The surface that this nanobody covers on bacterial large ribosomal subunit protein uL22 is mostly helical, with a short strand and part of a loop at its margins. All structures and binding effects described here come from computation rather than measurement.

Target sequence: MVSKALLKYTRTSPKKARVILDLIRGSGVEEAFATLASVKRRHAPIIAKLLKSAVANASEKGHTDTESLYIKEAYASQGPAIKRFRPRAMGRAYPRKRRTSHITLVLEERGL

Starting binder sequence: QWQLVESGGGLVQAGGSLRLSCTASGFTISTYVMGWYRQTAGNEREWVAFIFFDGFLVYADSVKGRFTISRDNAKNTVYLQMNSLKPEDTAVYYCAAEKFVYSSGEVEVTEYWGQGTPVTVSS

Predicted complex (target, then binder):
């Protein structure tokens, strides 16, 4: 494992996040950035920023070869549900359950 | 105050070259991921190239092989050498600096943006 990046409490469901993560799992870093830029999904920019942070972490440790880094793991874990209330002057507020996700990217260097 | 200033934009014929420069003041770029973005009217800003601390480079497919990003930490400056320019490269080019701070598995981003430098490529 060369680098790991975790983004907690993302306001998306794990299922929606996994649609995007499945597209980049196993890809080289440059290919993954291109894929994320082409996907017309609302959460793709957040995942791209997380990927950039994972690459920045690897770069700080001295990894310099773009073709050697790939996304070994990309997964979403269920985060806590967030209750939302909107009080009303004449009625009861309905509790709303909003799912969150923890998104993890793991980069590794390819063998030769 | 923190500032990024782009320069080197202008008018050029298709097939020509330009070199953009972006100089930082108020902070040192050595710990930032430096990048170039571009934007045409009515469209979202799109990334062009990134350069990481150790020289790790990422290019958009549309510019790969024609553009080269580089940095000079001593001059606190990042460059974009643009060769074989095409009319579709016409845009306002922005320099950006991003720093990532890790805390307990969470990432915070500090980012600075330049004002932009226009590039026009005529056919």
């Amino acid at each position: 494992m060369v680098s790991k990046a975790l983004l907690k409490y993302t306001r998306t469901s794990p299922k929606k996040a996994r649609v995007i993560l499945d597209l980049i799992r196993g890809s080289g870093v440059e290919e993954a950035f291109a894929t994320l830029a082409s996907v017309k999904r609302r959460h793709a920019p957040i995942i791209a920023k997380l990927l950039k942070s994972a690459v920045a972490n690897a770069s700080e440790k001295g990894h310099t070869d773009t073709e050697s880094l790939y996304i070994k793991e990309a997964y979403a874990s269920q985060g806590p549900a967030i209750k939302r209330f909107r009080p009303r002057a004449m009625g009861r507020a309905y509790p709303r359950k909003r799912r969150t996700s923890h998104i993890t990217l793991v980069l590794e260097e390819r063998g030769l | 105050q923190w500032q990024l200033v782009e320069s080197g934009g202008g008018l050029v014929q298709a097939g020509g070259s330009l070199r953009l420069s972006c100089t930082a003041s108020g902070f040192t770029i050595s710990t930032y991921v430096m990048g170039w973005y571009r934007q045409t009217a009515g469209n979202e800003r799109e990334w062009v190239a990134f350069i990481f601390f150790d020289g790790f480079l990422v290019y958009a497919d549309s510019v790969k092989g024609r553009f080269t990003i580089s940095r000079d930490n001593a001059k606190n400056t990042v460059y974009l050498q643009m060769n074989s320019l095409k009319p579709e490269d016409t845009a306002v080019y922005y320099c950006a600096a991003e720093k990532f701070v890790y805390s307990s598995g969470e990432v915070e981003v500090t980012e600075y943006w330049g004002q932009g430098t226009p590039v026009t490529v005529s056919s």

Residues are numbered sequentially along each chain, not by an antibody scheme. In the starting model, the binder's second complementarity-determining region (CDR2) lies across target Phe33 and the helical stretch from Lys52 to Glu60. CDR3 meets the target around Lys49, Ser53 and Asn57 and extends to Lys8 in the strand. Mutations always refer to the binder, and each design is made from, and compared with, the best design so far.

The first design combines Phe52Tyr + Val109Glu. Phe52, in CDR2, rests against target Lys52, Val55, Ala56 and Ser59, while Val109, in CDR3, touches target Lys49. The sequence containing both mutations is predicted to bind far more loosely. The model cannot place it reliably on the target, and this design alone does not separate the effect of the added hydroxyl from that of the added charge.

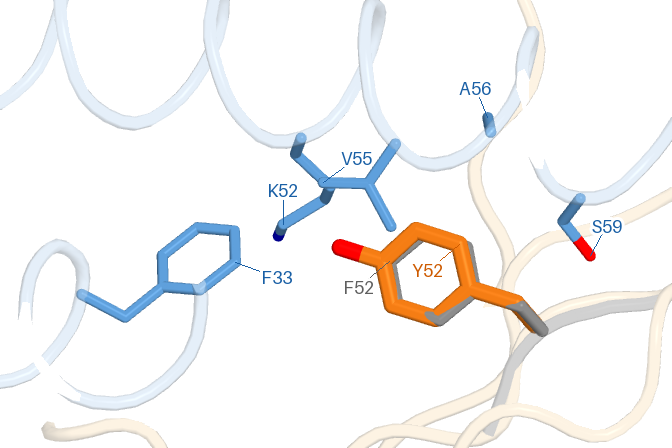
Phe52Tyr laid onto the earlier pose, with the old side chain gray, the new one orange and target Phe33, Lys52, Val55, Ala56 and Ser59 blue. These views use one predicted model apiece and draw its polar contacts as dashes; the text goes by what most predictions agree on, which may be fewer bonds.

Val33Thr changes a CDR1 residue that only grazes target Ala56. With this mutation, predicted binding goes down sharply, and no dependable bound arrangement emerges. Threonine has nearly the shape of valine, so its polarity may be the cause, though so light a contact does not explain the size of the loss.

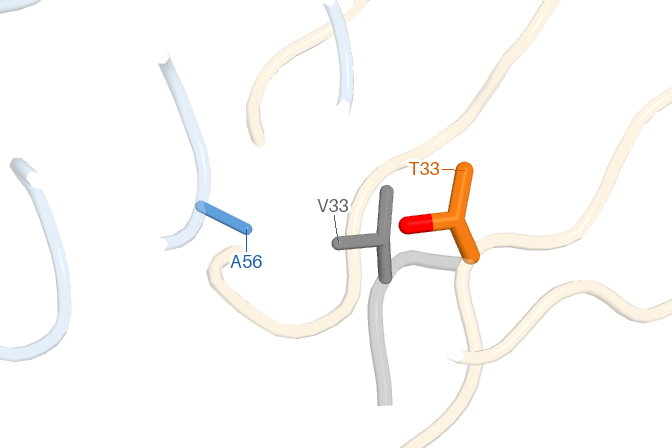
Val33Thr beside target Ala56.

Phe52Tyr is next made alone, on the ring that contacts target Lys52, Val55, Ala56 and Ser59. Computed affinity is greatly diminished, and the binder's position is uncertain. This mutation is therefore enough to cause a large loss without Val109Glu, probably because the hydroxyl finds neither room nor a hydrogen-bond partner in a largely nonpolar site.

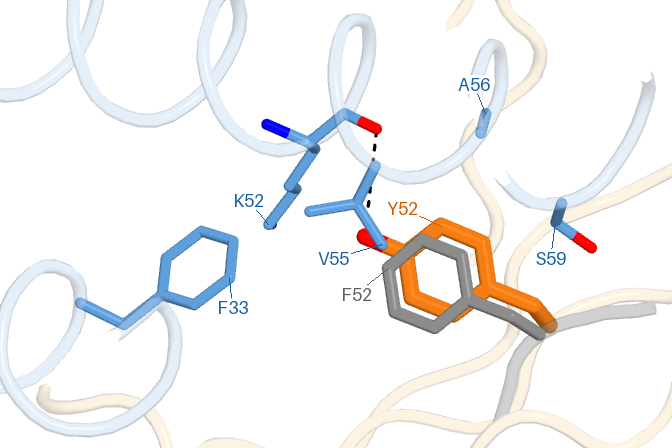
Phe52Tyr with target Phe33, Lys52, Val55, Ala56 and Ser59.

Phe56Val shortens a CDR2 side chain that lies against target Val29, Val55 and Thr66. Modelled affinity shows a steep decline, with no trustworthy complex to inspect. Valine is still hydrophobic, but it presumably cannot span these residues as the ring does.

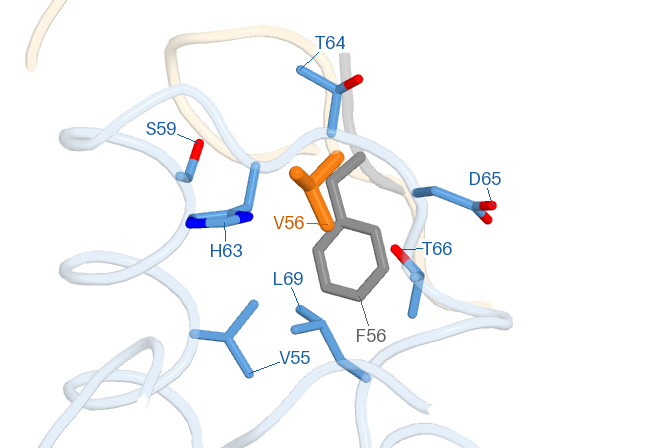
Phe56Val near target Val55, Ser59, Thr64 and Thr66.

Phe52Arg replaces the ring facing target Lys52, Val55, Ala56 and Ser59 with a long, positively charged side chain. The binding prediction is a large loss, and the binder has no well-defined placement. A charge is likely costly to bury against valine and alanine, especially beside a target lysine.

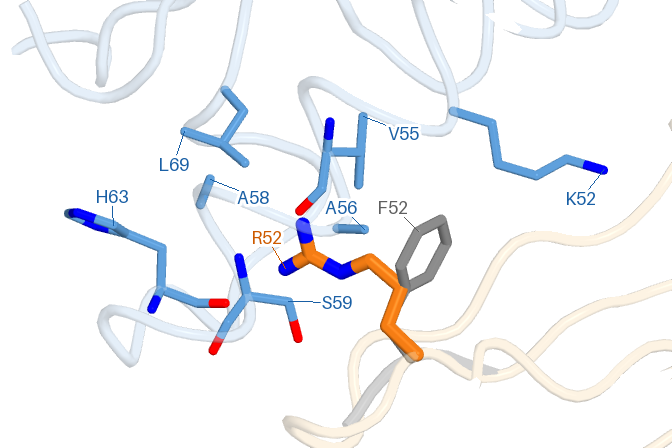
Phe52Arg laid onto the earlier pose, near target Lys52, Val55, Ala56 and Ser59.

Leu57Ala trims a CDR2 residue that has no consistent contact with the target. The sequence containing it is predicted to bind more tightly and replaces the start as the best design so far. Alanine makes no lasting contact either, but its neighbours shift: binder Asp54 trades a hydrogen bond to target Ser59 for one to the backbone of target Thr66, and binder Val58 leaves target Glu30. The benefit may be indirect, arising from how the loop settles.

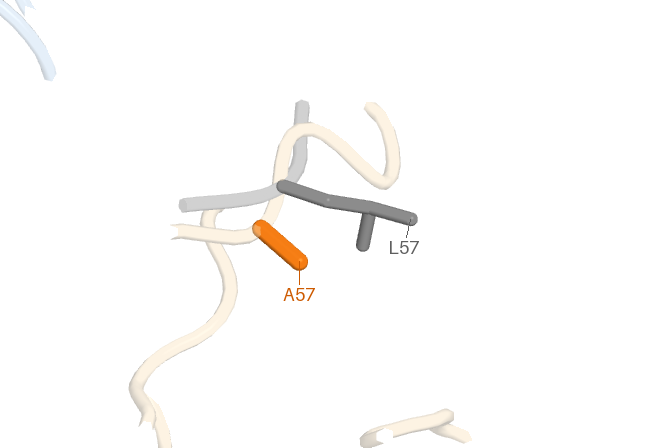
Leu57Ala, with no target residue close enough to be drawn.

Phe53Ser removes a CDR2 ring that covers target Ala56, Ser59 and Glu60, at a position whose backbone hydrogen-bonds to that serine. When this mutation is made, predicted binding goes up, and it is carried forward with Leu57Ala. Binder Ser53 keeps the backbone bond and adds a side-chain bond to target Ser59. Binder Asp54 also gains a hydrogen bond and packing there, while losing its packing on target Thr66 and its bond to that residue's backbone. This polar part of the helix appears to suit hydrogen bonding better than a bulky ring.

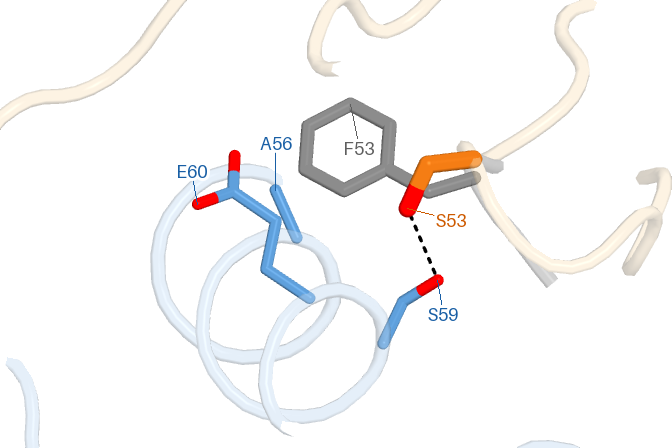
Phe53Ser with target Ala56, Ser59 and Glu60.

Phe52Tyr is made again in this background, where the phenylalanine touches target Phe33, Lys52, Val55 and Ala56. Expected affinity is greatly diminished relative to the best design so far, and the model gives no credible docking. The nearby CDR2 mutations do not seem to make the site any more accepting of a hydroxyl.

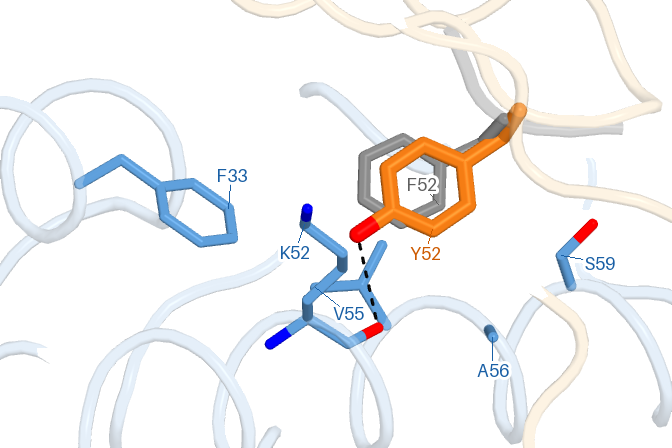
Phe52Tyr among target Phe33, Lys52, Val55, Ala56 and Ser59.

Asp54Ser removes the charge from a CDR2 residue that hydrogen-bonds to target Ser59 and Thr66. Computed affinity shows no real departure from the best design so far, and aspartate is kept. Serine bonds to both partners and touches target Thr64, although target Ser59 loses its bonds from this position's backbone and from the side chain of binder Ser53. The negative charge thus looks dispensable.

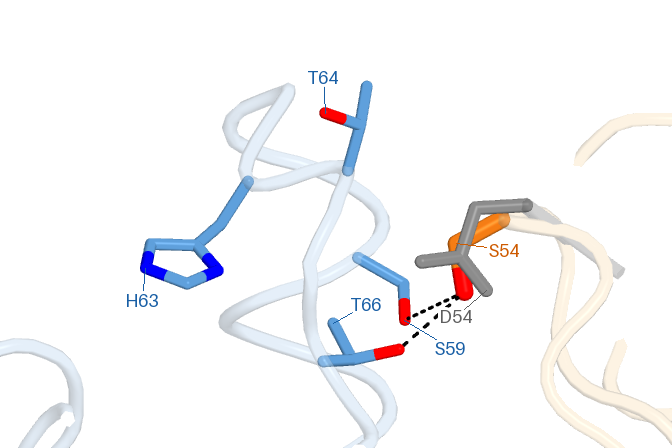
Asp54Ser with target Ser59, His63, Thr64 and Thr66.

Val33Thr is also repeated, with the CDR1 valine now resting on target Lys52. The prediction for binding is a loss. Threonine only brushes target Lys52 and Ala56, which suggests that a hydroxyl is a poor substitute for a methyl group beside the hydrocarbon part of the lysine.

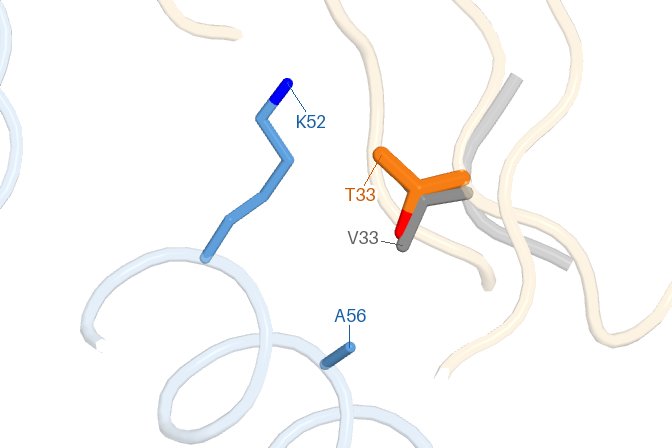
Val33Thr with target Lys52 and Ala56.

Phe100Leu alters a CDR3 residue whose ring lies over target Lys52, Ser53 and Ala56. The sequence containing leucine is modelled as binding far more loosely. Leucine retains the first two contacts but no longer reaches target Ala56, and a new contact between binder Tyr102 and target Leu50 does not compensate. A broad, flat ring probably covers the small side chains of this helix more completely.

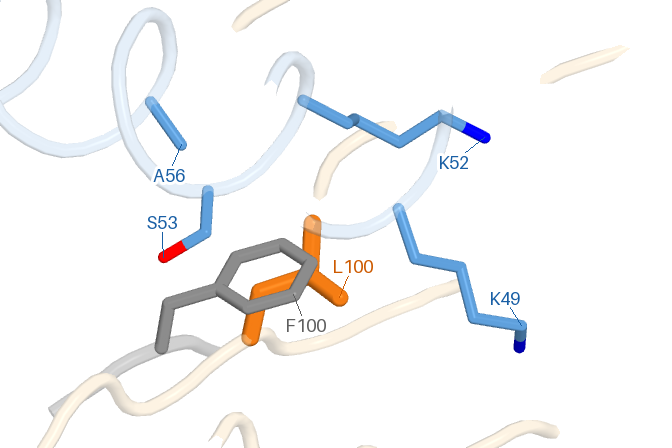
Phe100Leu with target Lys49, Lys52, Ser53 and Ala56.

Glu98Ile puts a branched hydrocarbon in place of the CDR3 glutamate that forms salt bridges with target Lys49 and Lys52. With this mutation, computed binding goes down steeply, and no reliable complex is obtained. The likely cost is that two lysines at the interface lose a shared counter-charge.

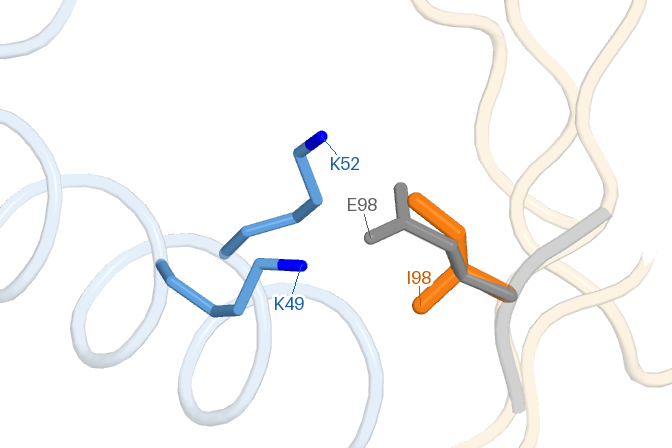
Glu98Ile laid onto the earlier pose, with target Lys49 and Lys52.

Val58Trp enlarges a CDR2 residue that sits against target Phe33. Predicted affinity is much diminished, and the binding geometry is unresolved. The indole may be too large for the space that valine fills, holding the neighbouring binder residues away from the target.

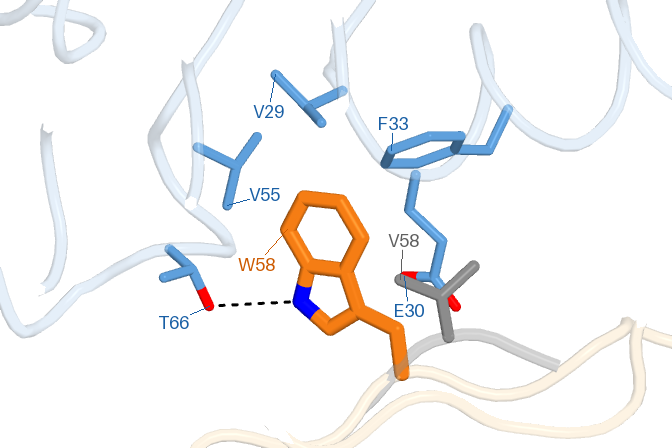
Val58Trp near target Val29, Glu30, Phe33 and Val55.

Asp54Thr introduces a branched, neutral side chain where aspartate hydrogen-bonds to target Ser59 and Thr66. Modelled affinity shows little departure from the best design so far, which stays as it is. Threonine bonds to target Thr66 and packs against Ser59, Thr64 and Thr66, and binder Phe56 gains contact with target Glu30. Hydrogen bonds to target Ser59 are lost, including one from binder Ser53, so the added packing may simply offset them.

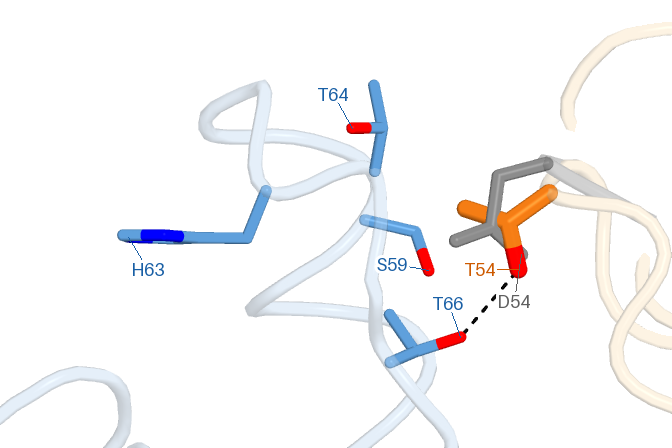
Asp54Thr with target Ser59, His63, Thr64 and Thr66.

Phe52Ser + Phe56Tyr changes two CDR2 rings together. The first contacts target Phe33, Lys52, Val55 and Ala56, and the second target Val29, Val55, Thr66 and Glu67. The binding prediction for the pair is a large loss, without a convincing bound structure. Removing the ring at binder position 52 plausibly leaves a cavity, in keeping with the other substitutions there, but neither mutation is tested alone.

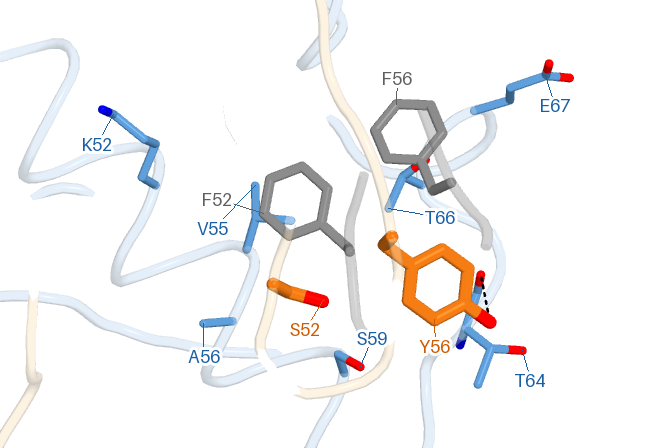
Phe52Ser + Phe56Tyr near target Lys52, Val55, Ala56, Thr66 and Glu67.

Tyr102His + Glu106Gly modifies CDR3 beside the target strand, where the tyrosine touches target Ala5 and the glutamate skims target Leu6 and Lys8. The sequence containing both is predicted to bind more tightly and becomes the best design so far. Histidine keeps the Ala5 contact, packs against target Ser53 and Asn57, and hydrogen-bonds to the backbone of that serine. The backbone of binder Ser104 now bonds to target Lys8, and binder Val107 forms a backbone-to-backbone bond with target Leu6. The smaller ring may fit the helix better, and glycine may let the loop bend toward the strand, but their contributions cannot be separated.

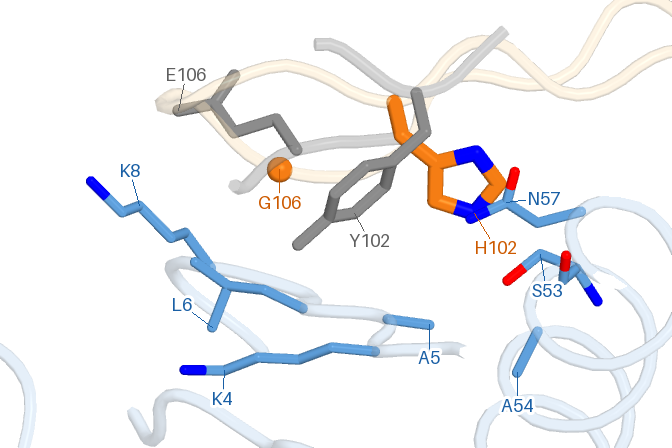
Tyr102His + Glu106Gly near target Ala5, Leu6, Lys8, Ser53 and Asn57.

Phe50Leu replaces a CDR2 ring that contacts target Phe33 and Lys52. With this mutation, expected binding stays about level, and phenylalanine is retained. Leucine makes the same contacts, while binder Val33 picks up target Ala56 and binder Val58 picks up target Glu30. An aromatic ring therefore seems unnecessary at this position.

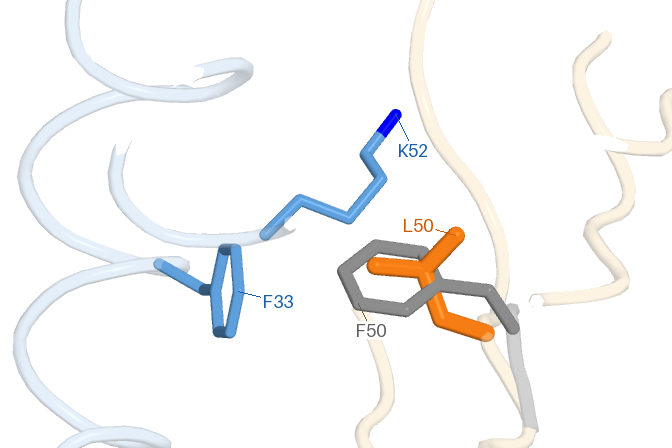
Phe50Leu with target Phe33 and Lys52.

Phe50Met + Phe100Arg exchanges that same ring, on target Phe33 and Lys52, along with the CDR3 ring on target Lys49, Lys52, Ser53 and Ala56. Computed affinity is greatly diminished, and the binder cannot be positioned with confidence. Arginine is the likelier cause, since it brings a positive charge near two target lysines at a position where leucine also fares poorly. A contribution from methionine cannot be excluded.

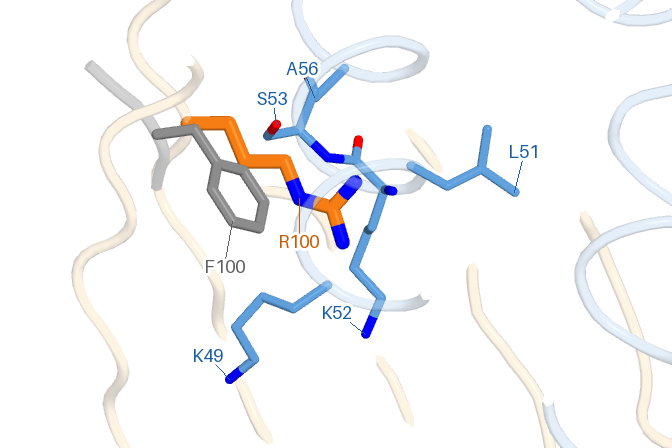
Phe100Arg laid onto the earlier pose, near target Lys49, Lys52, Ser53 and Ala56.

Gly105Arg adds a long, basic side chain at a CDR3 position in only glancing contact with target Lys8. Predicted affinity shows no appreciable departure from the best design so far, and glycine stays. Arginine makes the same marginal contact, perhaps because it points mostly into solvent.

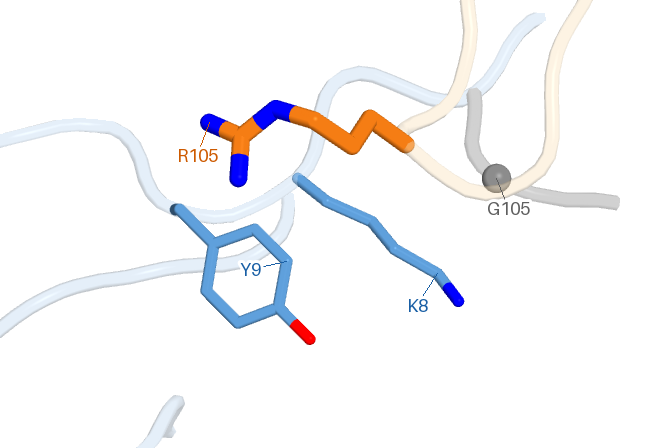
Gly105Arg near target Lys8 and Tyr9.

The best design overall carries Phe53Ser + Leu57Ala + Tyr102His + Glu106Gly. It is predicted to bind far better than the start, and its interface is modelled with confidence.

Final binder sequence: QWQLVESGGGLVQAGGSLRLSCTASGFTISTYVMGWYRQTAGNEREWVAFIFSDGFAVYADSVKGRFTISRDNAKNTVYLQMNSLKPEDTAVYYCAAEKFVHSSGGVEVTEYWGQGTPVTVSS

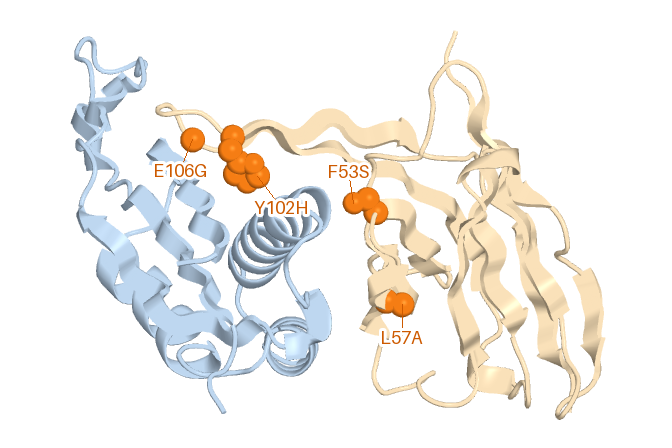
The whole final complex, with the target pale blue, the binder pale orange and the side chains that differ from the start as orange spheres.

Against this target, the predictions favor a closely fitted hydrophobic centre. Binder Phe52, Phe56 and Phe100 cover the helical surface around target Lys52, Val55 and Ala56, and every design that replaces one of them ranks far lower. Valine is preferred to threonine at binder position 33 and to tryptophan at 58, whereas position 50 accepts phenylalanine or leucine. An acidic side chain is favored at binder position 98, where it pairs with target Lys49 and Lys52. Binder Tyr37, Trp47, Lys64 and Glu111 add contacts whose importance is untested.

Around this centre, the predictions favor smaller residues and hydrogen bonds. In the binder these are serine at 53, any of aspartate, serine or threonine at 54, alanine at 57, and histidine at 102 together with glycine at 106, a pairing with which the CDR3 backbone bonds to the target strand. They disfavor adding a hydroxyl or a positive charge to the hydrophobic centre, shrinking the rings at 56 and 100, crowding position 58, and removing the charge that bridges the two target lysines.